The target was a BON domain-containing protein from Catenulispora subtropica.

Target sequence: LFTRPDAEIRTEILDDVLLRTLWIDPREMDVSVADGVVRMRGTVEARSVAELVERVVRVTDGVVDVVNELGYERDDTGDKPSPGPLHGVFGHRRPPGV

Starting nanobody, numbered sequentially along the chain: QVQLVESGGGLVQTGDSLRLSCAASGRLSGIINLGWFRQAPGKERELVAAIYVLTDKTYYADFAKGRFTISRDNAKNMLYLRMSSLKPEDTAVYYCAALGLDSSSSDYSLYHYWGQGTQVTVSS

Here is the predicted structure of the unmutated complex.
């Protein structure tokens, strides 16, 4: 398998995903990448934004999995079913080997 | 479904101030960020400033810090960029932009909306 270096993945997340695509100041978020697993910490303005960040990061080339530890100032998804408690376990949204 | 119209550009001299305005209309629910971008001849479009709709937190590119202020008037659906201490390198087409998010389903859809741009020219 060909894998991107973790540093290239991190740079793309900070510069392209957060700043250029989502217009989020990357300095307000802690992003680390190890063996293609992206870990994100920090606080965004809304739960929908935290979920959006994860979705865009997860489809970034070279990303194996995402550990989303972002908090949010308000929950703007109140009319939708929240993920069940068991969905707090990361992995398996993107099958390995595809 | 979102329309953005910029105004306020023009020819000014080094050291002058300008205020750009952007009128937003259409279906504005779901807009999560508003921003100003610029594009100088032969260069890539770059983010100047952004404002987060829910919190009014702001972001400024390094070249804009201390000289430019982004603000908005929600009652009038207006976005502003006040530019002071203008330099010739600020010469560019300035674009108003909006980032929309349709979060009505688990497959969030992301949309970028752009105005036509307004020319700012700063003579030395």
């Amino acid at each position: 398998l060909f894998t991107r270096p973790d540093a290239e993945i991190r740079t793309e997340i900070l510069d392209d995903v957060l700043l250029r695509t989502l217009w989020i100041d990357p300095r307000e978020m802690d992003v680390s990448v190890a063996d293609g697993v992206v870990r994100m910490r920090g606080t965004v303005e809304a739960r929908s934004v935290a979920e959006l960040v994860e979705r865009v990061v997860r489809v970034t080339d070279g990303v194996v999995d995402v550990v989303n530890e972002l908090g949010y100032e308000r929950d703007d998804t109140g009319d939708k079913p929240s993920p069940g408690p068991l969905h707090g376990v990361f992995g398996h949204r993107r099958p390995p080997g595809v | 479904q979102v329309q953005l119209v910029e105004s306020g550009g023009g020819l000014v001299q080094t050291g002058d101030s300008l205020r750009l305005s952007c009128a937003a209309s259409g279906r504005l629910s779901g807009i999560i960020n508003l921003g100003w971008f610029r594009q100088a001849p032969g260069k890539e479009r770059e983010l100047v400033a952004a404002i987060y709709v829910l919190t009014d937190k702001t972001y400024y590119a390094d070249f804009a810090k201390g000289r430019f202020t982004i603000s908005r008037d929600n009652a009038k659906n207006m976005l502003y960029l006040r530019m002071s201490s203008l330099k010739p390198e600020d010469t560019a087409v300035y674009y108003c932009a909006a980032l929309g998010l349709d979060s009505s389903s688990s497959d969030y859809s992301l949309y970028h909306y752009w105005g036509q741009g307004t020319q700012v020219t700063v003579s030395s």

All structures and effects on binding were computed, and none was measured experimentally.

The first design combined G35F and S105E in the nanobody. Gly35, in CDR1, had grazed target Trp23, while Ser105, in CDR3, had made no stable contact. The predicted direction of binding was downward, and the starting sequence remained the parent. No reliable binding mode emerged. A phenyl ring may have crowded the tryptophan, although the substitutions were not tested separately.

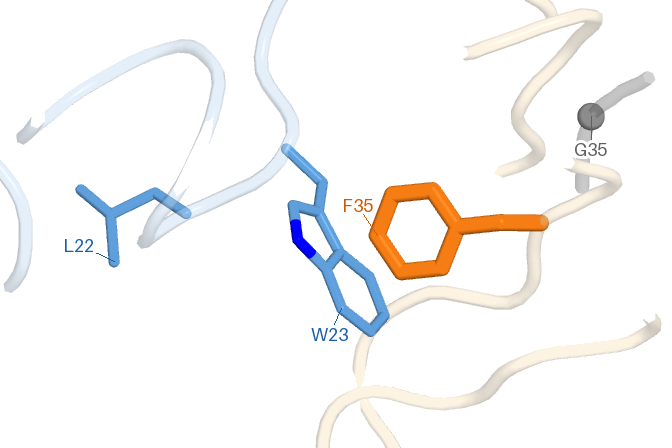
G35F near target Leu22 and Trp23, with the old side chain gray, the new one orange and target residues blue. In every panel, a dashed line is a polar contact in that particular model; the text goes by what most predictions agree on, which may be fewer bonds.

N33M and G35M were tried together in CDR1. Asn33 had hydrogen-bonded to the backbone of target Leu22 and lain against target Trp23, beside Gly35. Predicted affinity went down, and the parent was kept. The complex again could not be modelled with confidence. Methionine cannot supply the asparagine's hydrogen bond, and added bulk at position 35 was again a possible cause.

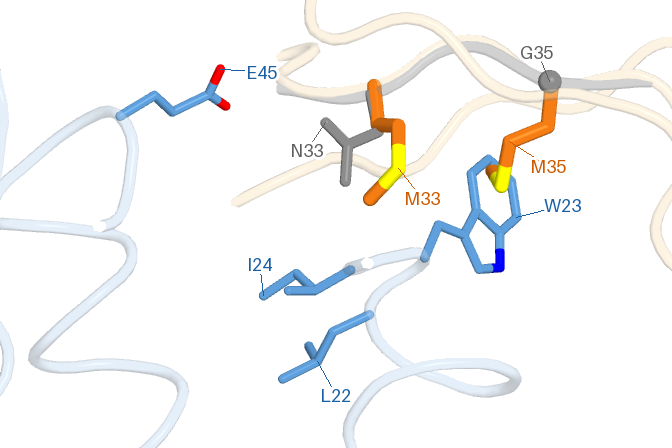
N33M and G35M overlaid on the earlier complex, near target Leu22, Trp23, Ile24 and Glu45.

L101I altered a CDR3 leucine that had only brushed target Leu52. The substitution likely left complex formation unaffected and was not retained. Ile101 packed against that leucine, and backbone hydrogen bonds to target Arg74 and Gly84 appeared elsewhere, but these contacts brought no evident advantage.

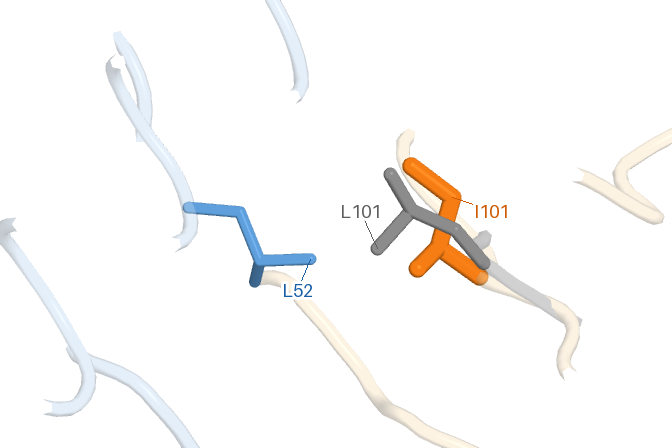
L101I beside target Leu52.

L54S shortened a CDR2 side chain that had lightly touched target Glu45, Ala46 and Arg74. Predicted binding moved in neither direction, so the parent stood. Ser54 kept only a faint contact with target Arg74, suggesting that the leucine had contributed little in this arrangement.

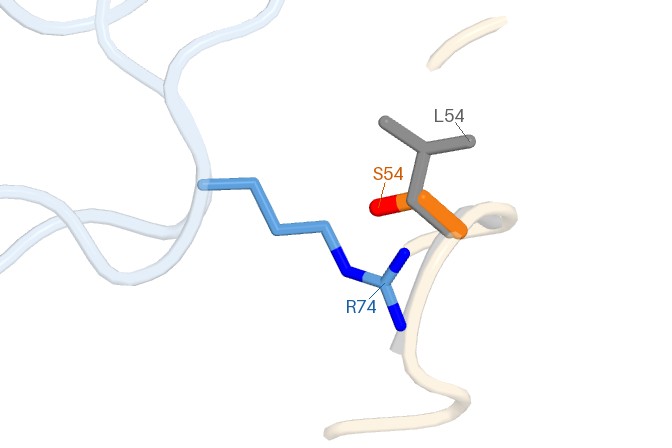
L54S beside target Arg74.

Y52R replaced a CDR2 tyrosine that had hydrogen-bonded to the backbone of target Trp23 and rested on target Glu45. Predicted affinity went up, and this design became the parent. Arg52 formed salt bridges with target Glu28 and Glu45, and the nanobody shifted, bringing CDR3 against target Leu86, Gly88 and Phe90. The long, positively charged side chain probably suited this acidic patch, though the repositioning may also have contributed.

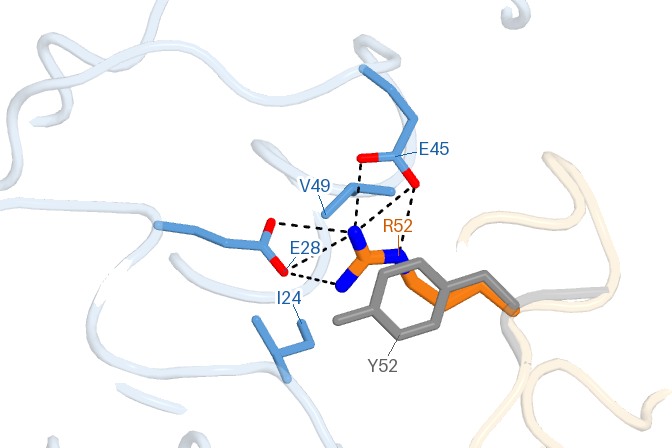
Y52R among target Ile24, Glu28, Glu45 and Val49.

D107P changed a CDR3 aspartate that had both touched and hydrogen-bonded to target His87. Complex formation was likely unaffected, and the substitution was set aside. Pro107 still lay against the histidine without the hydrogen bond, which therefore appeared dispensable.

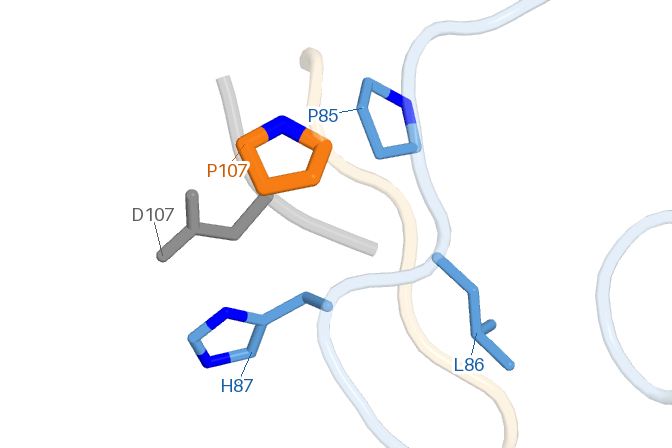
D107P near target Pro85, Leu86 and His87.

N33R exchanged the CDR1 asparagine that had contacted target Trp23 and the backbone of target Leu22. Predicted binding moved upward, and the substitution joined Y52R in the parent. Arg33 packed on target Trp23, hydrogen-bonded to its backbone and formed a salt bridge with target Glu45. Arginine apparently preserved the packing and polar roles of asparagine while adding a complementary charge. Binder Leu54 also settled against target Glu45 and Arg74, and binder Leu101 against target Ser48, while CDR3 lost packing on target Leu86 and Phe90.

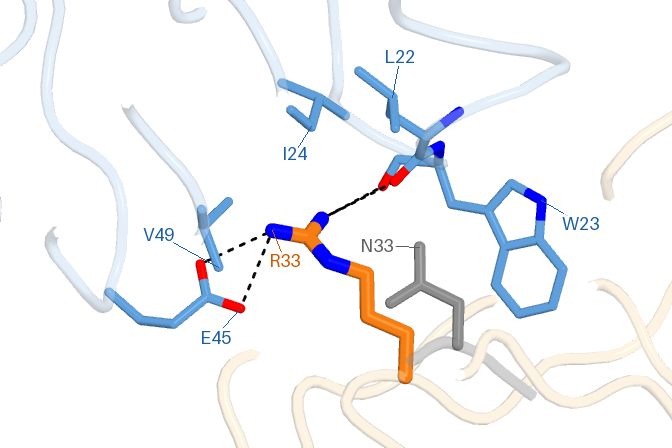
N33R among target Leu22, Trp23, Ile24, Glu45 and Val49.

The next design paired Y59G with S109H. Tyr59, in CDR2, had covered target Leu19 and Asp25, whereas Ser109, in CDR3, had just reached target His87. Predicted affinity fell, and neither substitution was kept. Neither new residue held a stable contact, and binder Lys57 lost its salt bridge to target Glu28, although binder Leu47 now met target Leu19. Removal of the broad aromatic surface was a plausible cause, but it was not isolated.

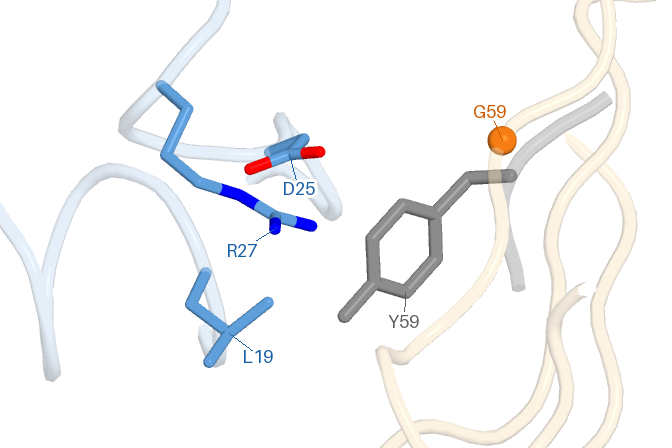
Y59G near target Leu19, Asp25 and Arg27.

S103I and L110M were introduced together in CDR3. Ser103 had hydrogen-bonded to target Lys80, and Leu110 had rested on target Leu52. The pair likely favored complex formation, and both entered the parent. Ile103 packed against target Ser48 and Asp76 while bonding to Lys80 through its backbone. Met110 kept target Leu52 and also reached target Thr21, although binder Tyr108 lost its packing on that leucine. The larger branched residue and the longer flexible one may each have buried more surface, but their contributions could not be separated.

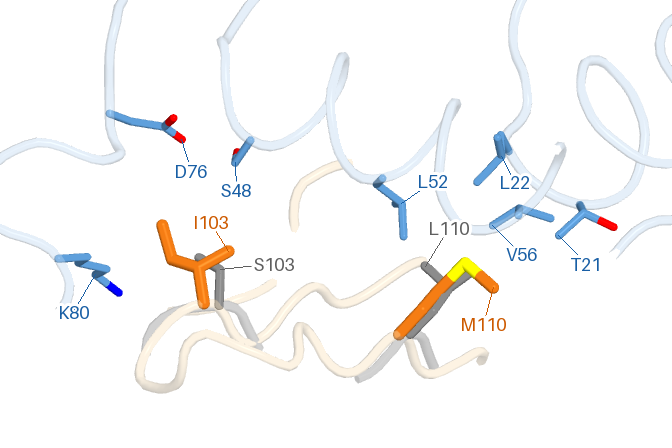
S103I and L110M near target Thr21, Ser48, Leu52, Asp76 and Lys80.

R52I was then combined with S109I. Arg52 had bridged target Glu28 and Glu45, while Ser109 had no persistent partner. Predicted binding moved sharply downward, leaving the parent in place. The nanobody shifted, with Ile52 lying on target Leu22 and Trp23 and Ile109 skimming target Thr21. Binder Leu54 lost its packing and binder Lys57 its salt bridge, so the new hydrophobic contacts seemed a poor exchange for the CDR2 network.

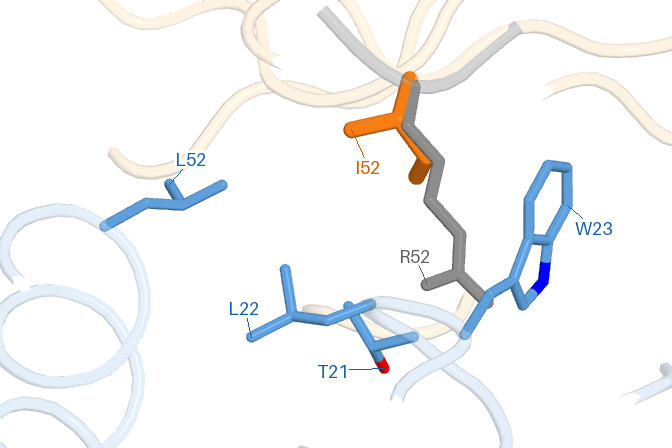
R52I with target Thr21, Leu22, Trp23 and Leu52.

R52I was also made alone, replacing the same partner of target Glu28 and Glu45. Predicted affinity dropped steeply, and the design was discarded. No dependable complex was obtained. This substitution was thus sufficient for a large loss, probably because a short, branched hydrocarbon offered the glutamates neither charge nor a hydrogen-bond donor.

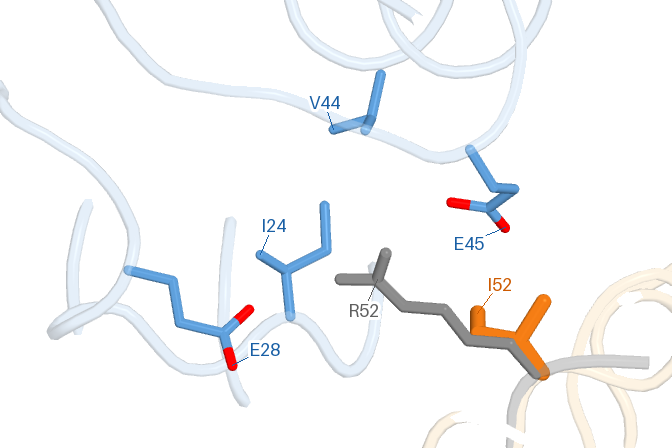
R52I overlaid on the earlier complex, near target Ile24, Glu28, Val44 and Glu45.

A97N and L99M altered the start of CDR3, where Ala97 had touched target Trp23 and Leu99 had touched both Leu22 and Trp23 of the target. The pair likely disfavored complex formation and was dropped. Both new residues kept those partners, but binder Arg52 lost target Glu28, Met110 lost target Leu52, and His112 lost its hydrogen bond to the backbone of target Thr21. A changed fit around the tryptophan may have disturbed the wider interface.

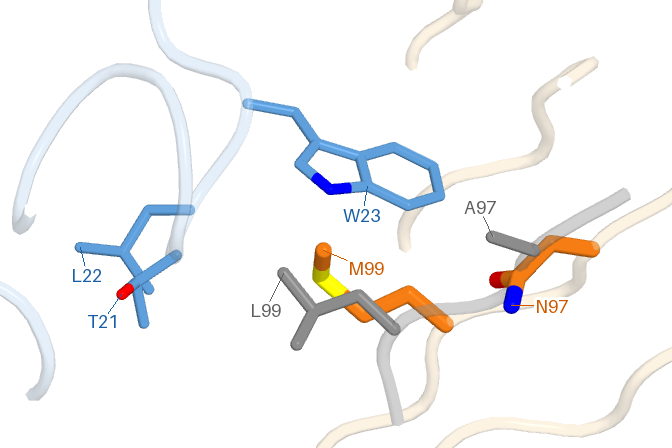
A97N and L99M near target Thr21, Leu22 and Trp23.

G30N was paired with D107E. Gly30, in CDR1, had lacked a stable contact, and Asp107 now only grazed target Arg55. Predicted binding showed no clear movement, and the parent was unchanged. Asn30 found no partner, and Glu107 remained marginal to the arginine despite its extra length, consistent with both positions being peripheral.

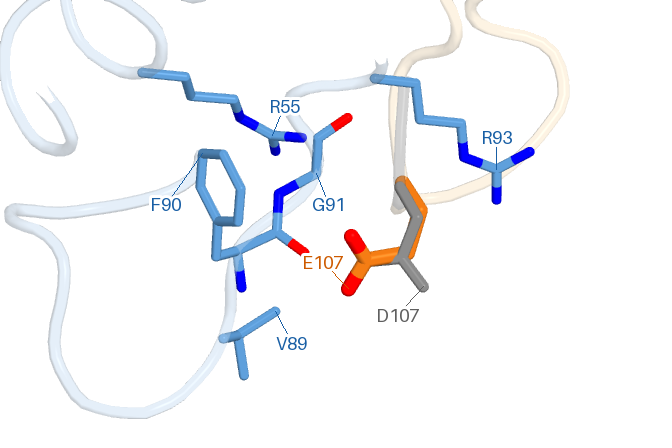
D107E near target Arg55, Val89, Phe90, Gly91 and Arg93.

L54S was revisited together with S106P. Leu54 now packed on target Glu45 and Arg74, and Ser106, in CDR3, hydrogen-bonded through its backbone to target Arg55. Predicted affinity went down, so the parent was retained. Ser54 and Pro106 made only glancing contacts with target Glu45 and Arg55, respectively. Either the lost packing or the lost hydrogen bond could have been responsible.

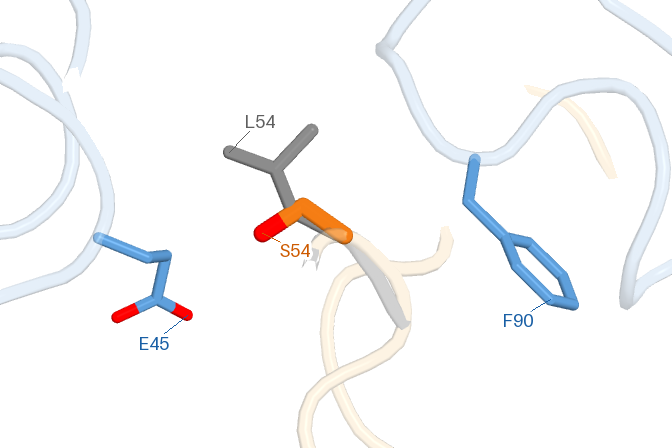
L54S with target Glu45 and Phe90.

S106P alone changed the serine whose backbone had bonded to target Arg55. It likely disfavored complex formation and was not adopted. Pro106 merely brushed target Pro83, while binder Ile103 lost its packing on target Ser48 and binder Tyr108 its packing on target Arg55. Proline restricts the backbone and lacks an amide hydrogen, so it may have distorted the loop. The preceding loss therefore did not require a contribution from L54S.

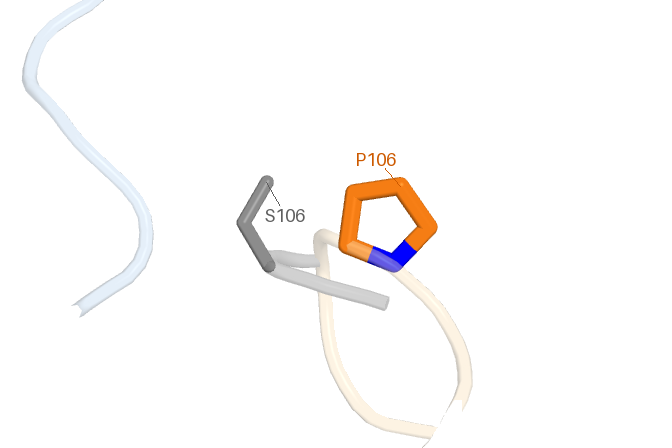
Close-up of S106P.

R52I and S106P were next combined, replacing the partner of target Glu28 and Glu45 and that of target Arg55. The predicted direction of binding was steeply downward, and the parent stood. No credible binding mode was found, as with R52I alone, which could account for a loss of this size.

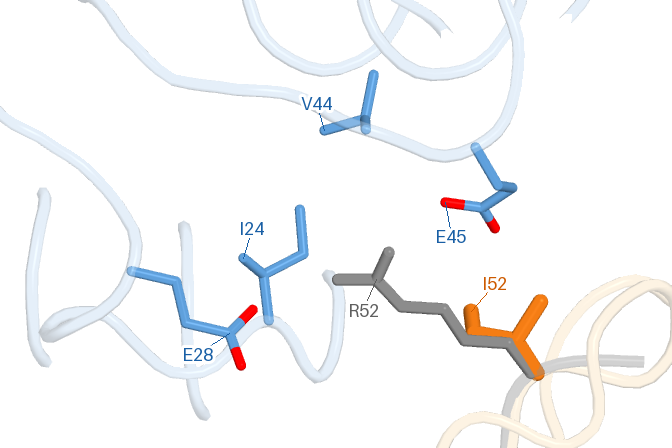
R52I overlaid on the earlier complex, beside target Ile24, Glu28, Val44 and Glu45.

Another design combined L34V and Y108V. Leu34, in CDR1, had lightly touched target Trp23. Tyr108, in CDR3, had packed on target Ser48 and Arg55 and hydrogen-bonded to target Glu51. Predicted affinity fell greatly, and both substitutions were rejected. The nanobody shifted, placing Val34 on target Phe90 and leaving Val108 with a backbone hydrogen bond to target Arg55. Binder Ala50, Leu54 and Ile103 also lost packing contacts. Losing the tyrosine's ring and hydroxyl from the target helix may have mattered, but L34V could not be excluded.

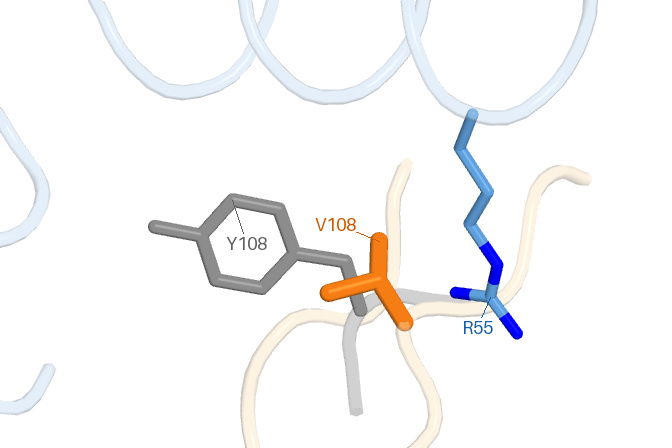
Y108V beside target Arg55.

R52Y, restoring the original tyrosine, was made with D107G. Arg52 had paired with target Glu28 and Glu45, while Asp107 had skimmed target Arg55. Complex formation was likely unaffected, and the parent was kept. Tyr52 packed on target Glu45 without the salt bridges, and Gly107 brushed the target between Pro83 and His87. Binder Ile103 traded its earlier partners for target Pro83, and binder Ser106 hydrogen-bonded to target His87. These contacts, or the charge now available from binder Arg33, may have compensated. Unlike isoleucine, tyrosine was also long and polar at its tip.

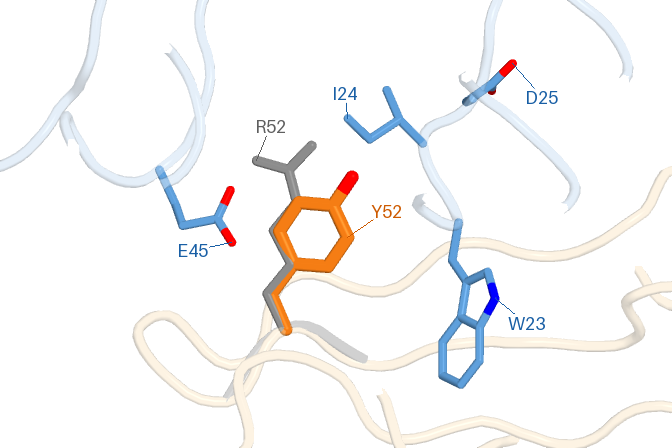
R52Y near target Trp23, Ile24, Asp25 and Glu45.

I32L changed a CDR1 residue that had made slight contact with target Glu45 and Val49. Predicted binding moved downward, and the parent was retained. Leu32 grazed target Ser48 and Val49, while binder Leu54 lost its packing on target Arg74 and binder Tyr108 its packing on target Arg55. The local contacts did not explain the decline, though the altered branching may have moved neighboring loops.

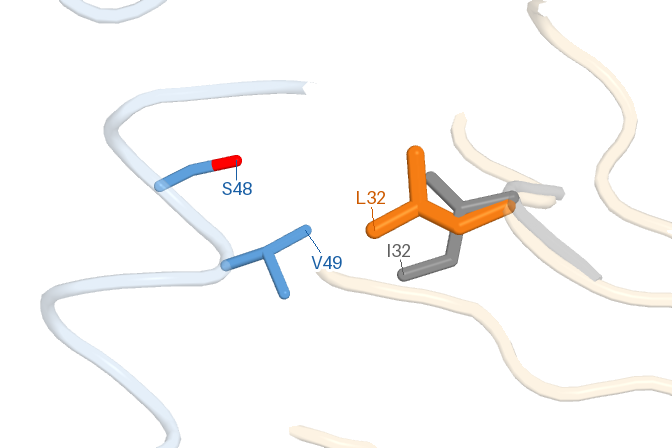
I32L near target Ser48 and Val49.

The best design carried N33R, Y52R, S103I and L110M. It had a confidently modelled interface and was predicted to bind far better than the starting nanobody.

Final sequence: QVQLVESGGGLVQTGDSLRLSCAASGRLSGIIRLGWFRQAPGKERELVAAIRVLTDKTYYADFAKGRFTISRDNAKNMLYLRMSSLKPEDTAVYYCAALGLDISSSDYSMYHYWGQGTQVTVSS

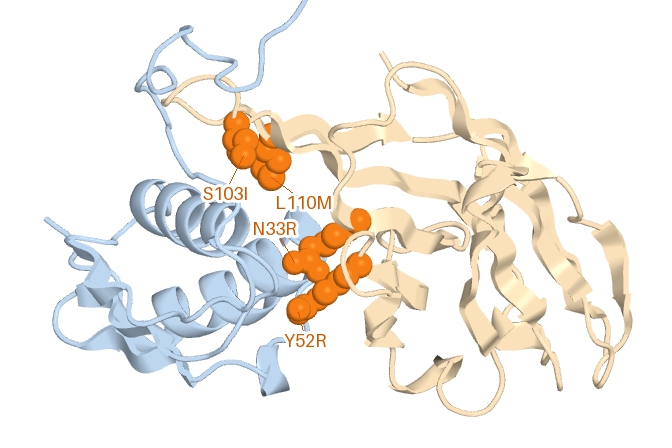
The final complex, with the target pale blue, the nanobody pale orange and the side chains that differ from the start shown as orange spheres.

Overall, the predictions favored a close, largely hydrophobic enclosure of target Trp23, formed by binder Arg33, Phe37, Leu47, Ala50, Ala97, Leu99 and His112. Beside it, they favored long, positively charged side chains at binder positions 33 and 52, facing the acidic patch of target Glu28 and Glu45, with Lys57 in support. Tyrosine at 52 was tolerated in a design carrying Arg33 and Gly107. Binder Tyr59 supplied an aromatic surface over target Leu19 and Asp25.

Along the target helix from Ser48 to Arg55, the preferred CDR3 offered hydrophobic side chains at 101, 103 and 110, a tyrosine at 108 to hydrogen-bond with target Glu51, and a backbone at 106 able to bond with target Arg55. Binder position 107 appeared permissive. The clearest substitutions to avoid were isoleucine at 52, proline at 106 and leucine at 32. Paired substitutions also argued, less directly, against enlarging Gly35, altering Ala97 and Leu99, or removing the rings of Tyr59 and Tyr108.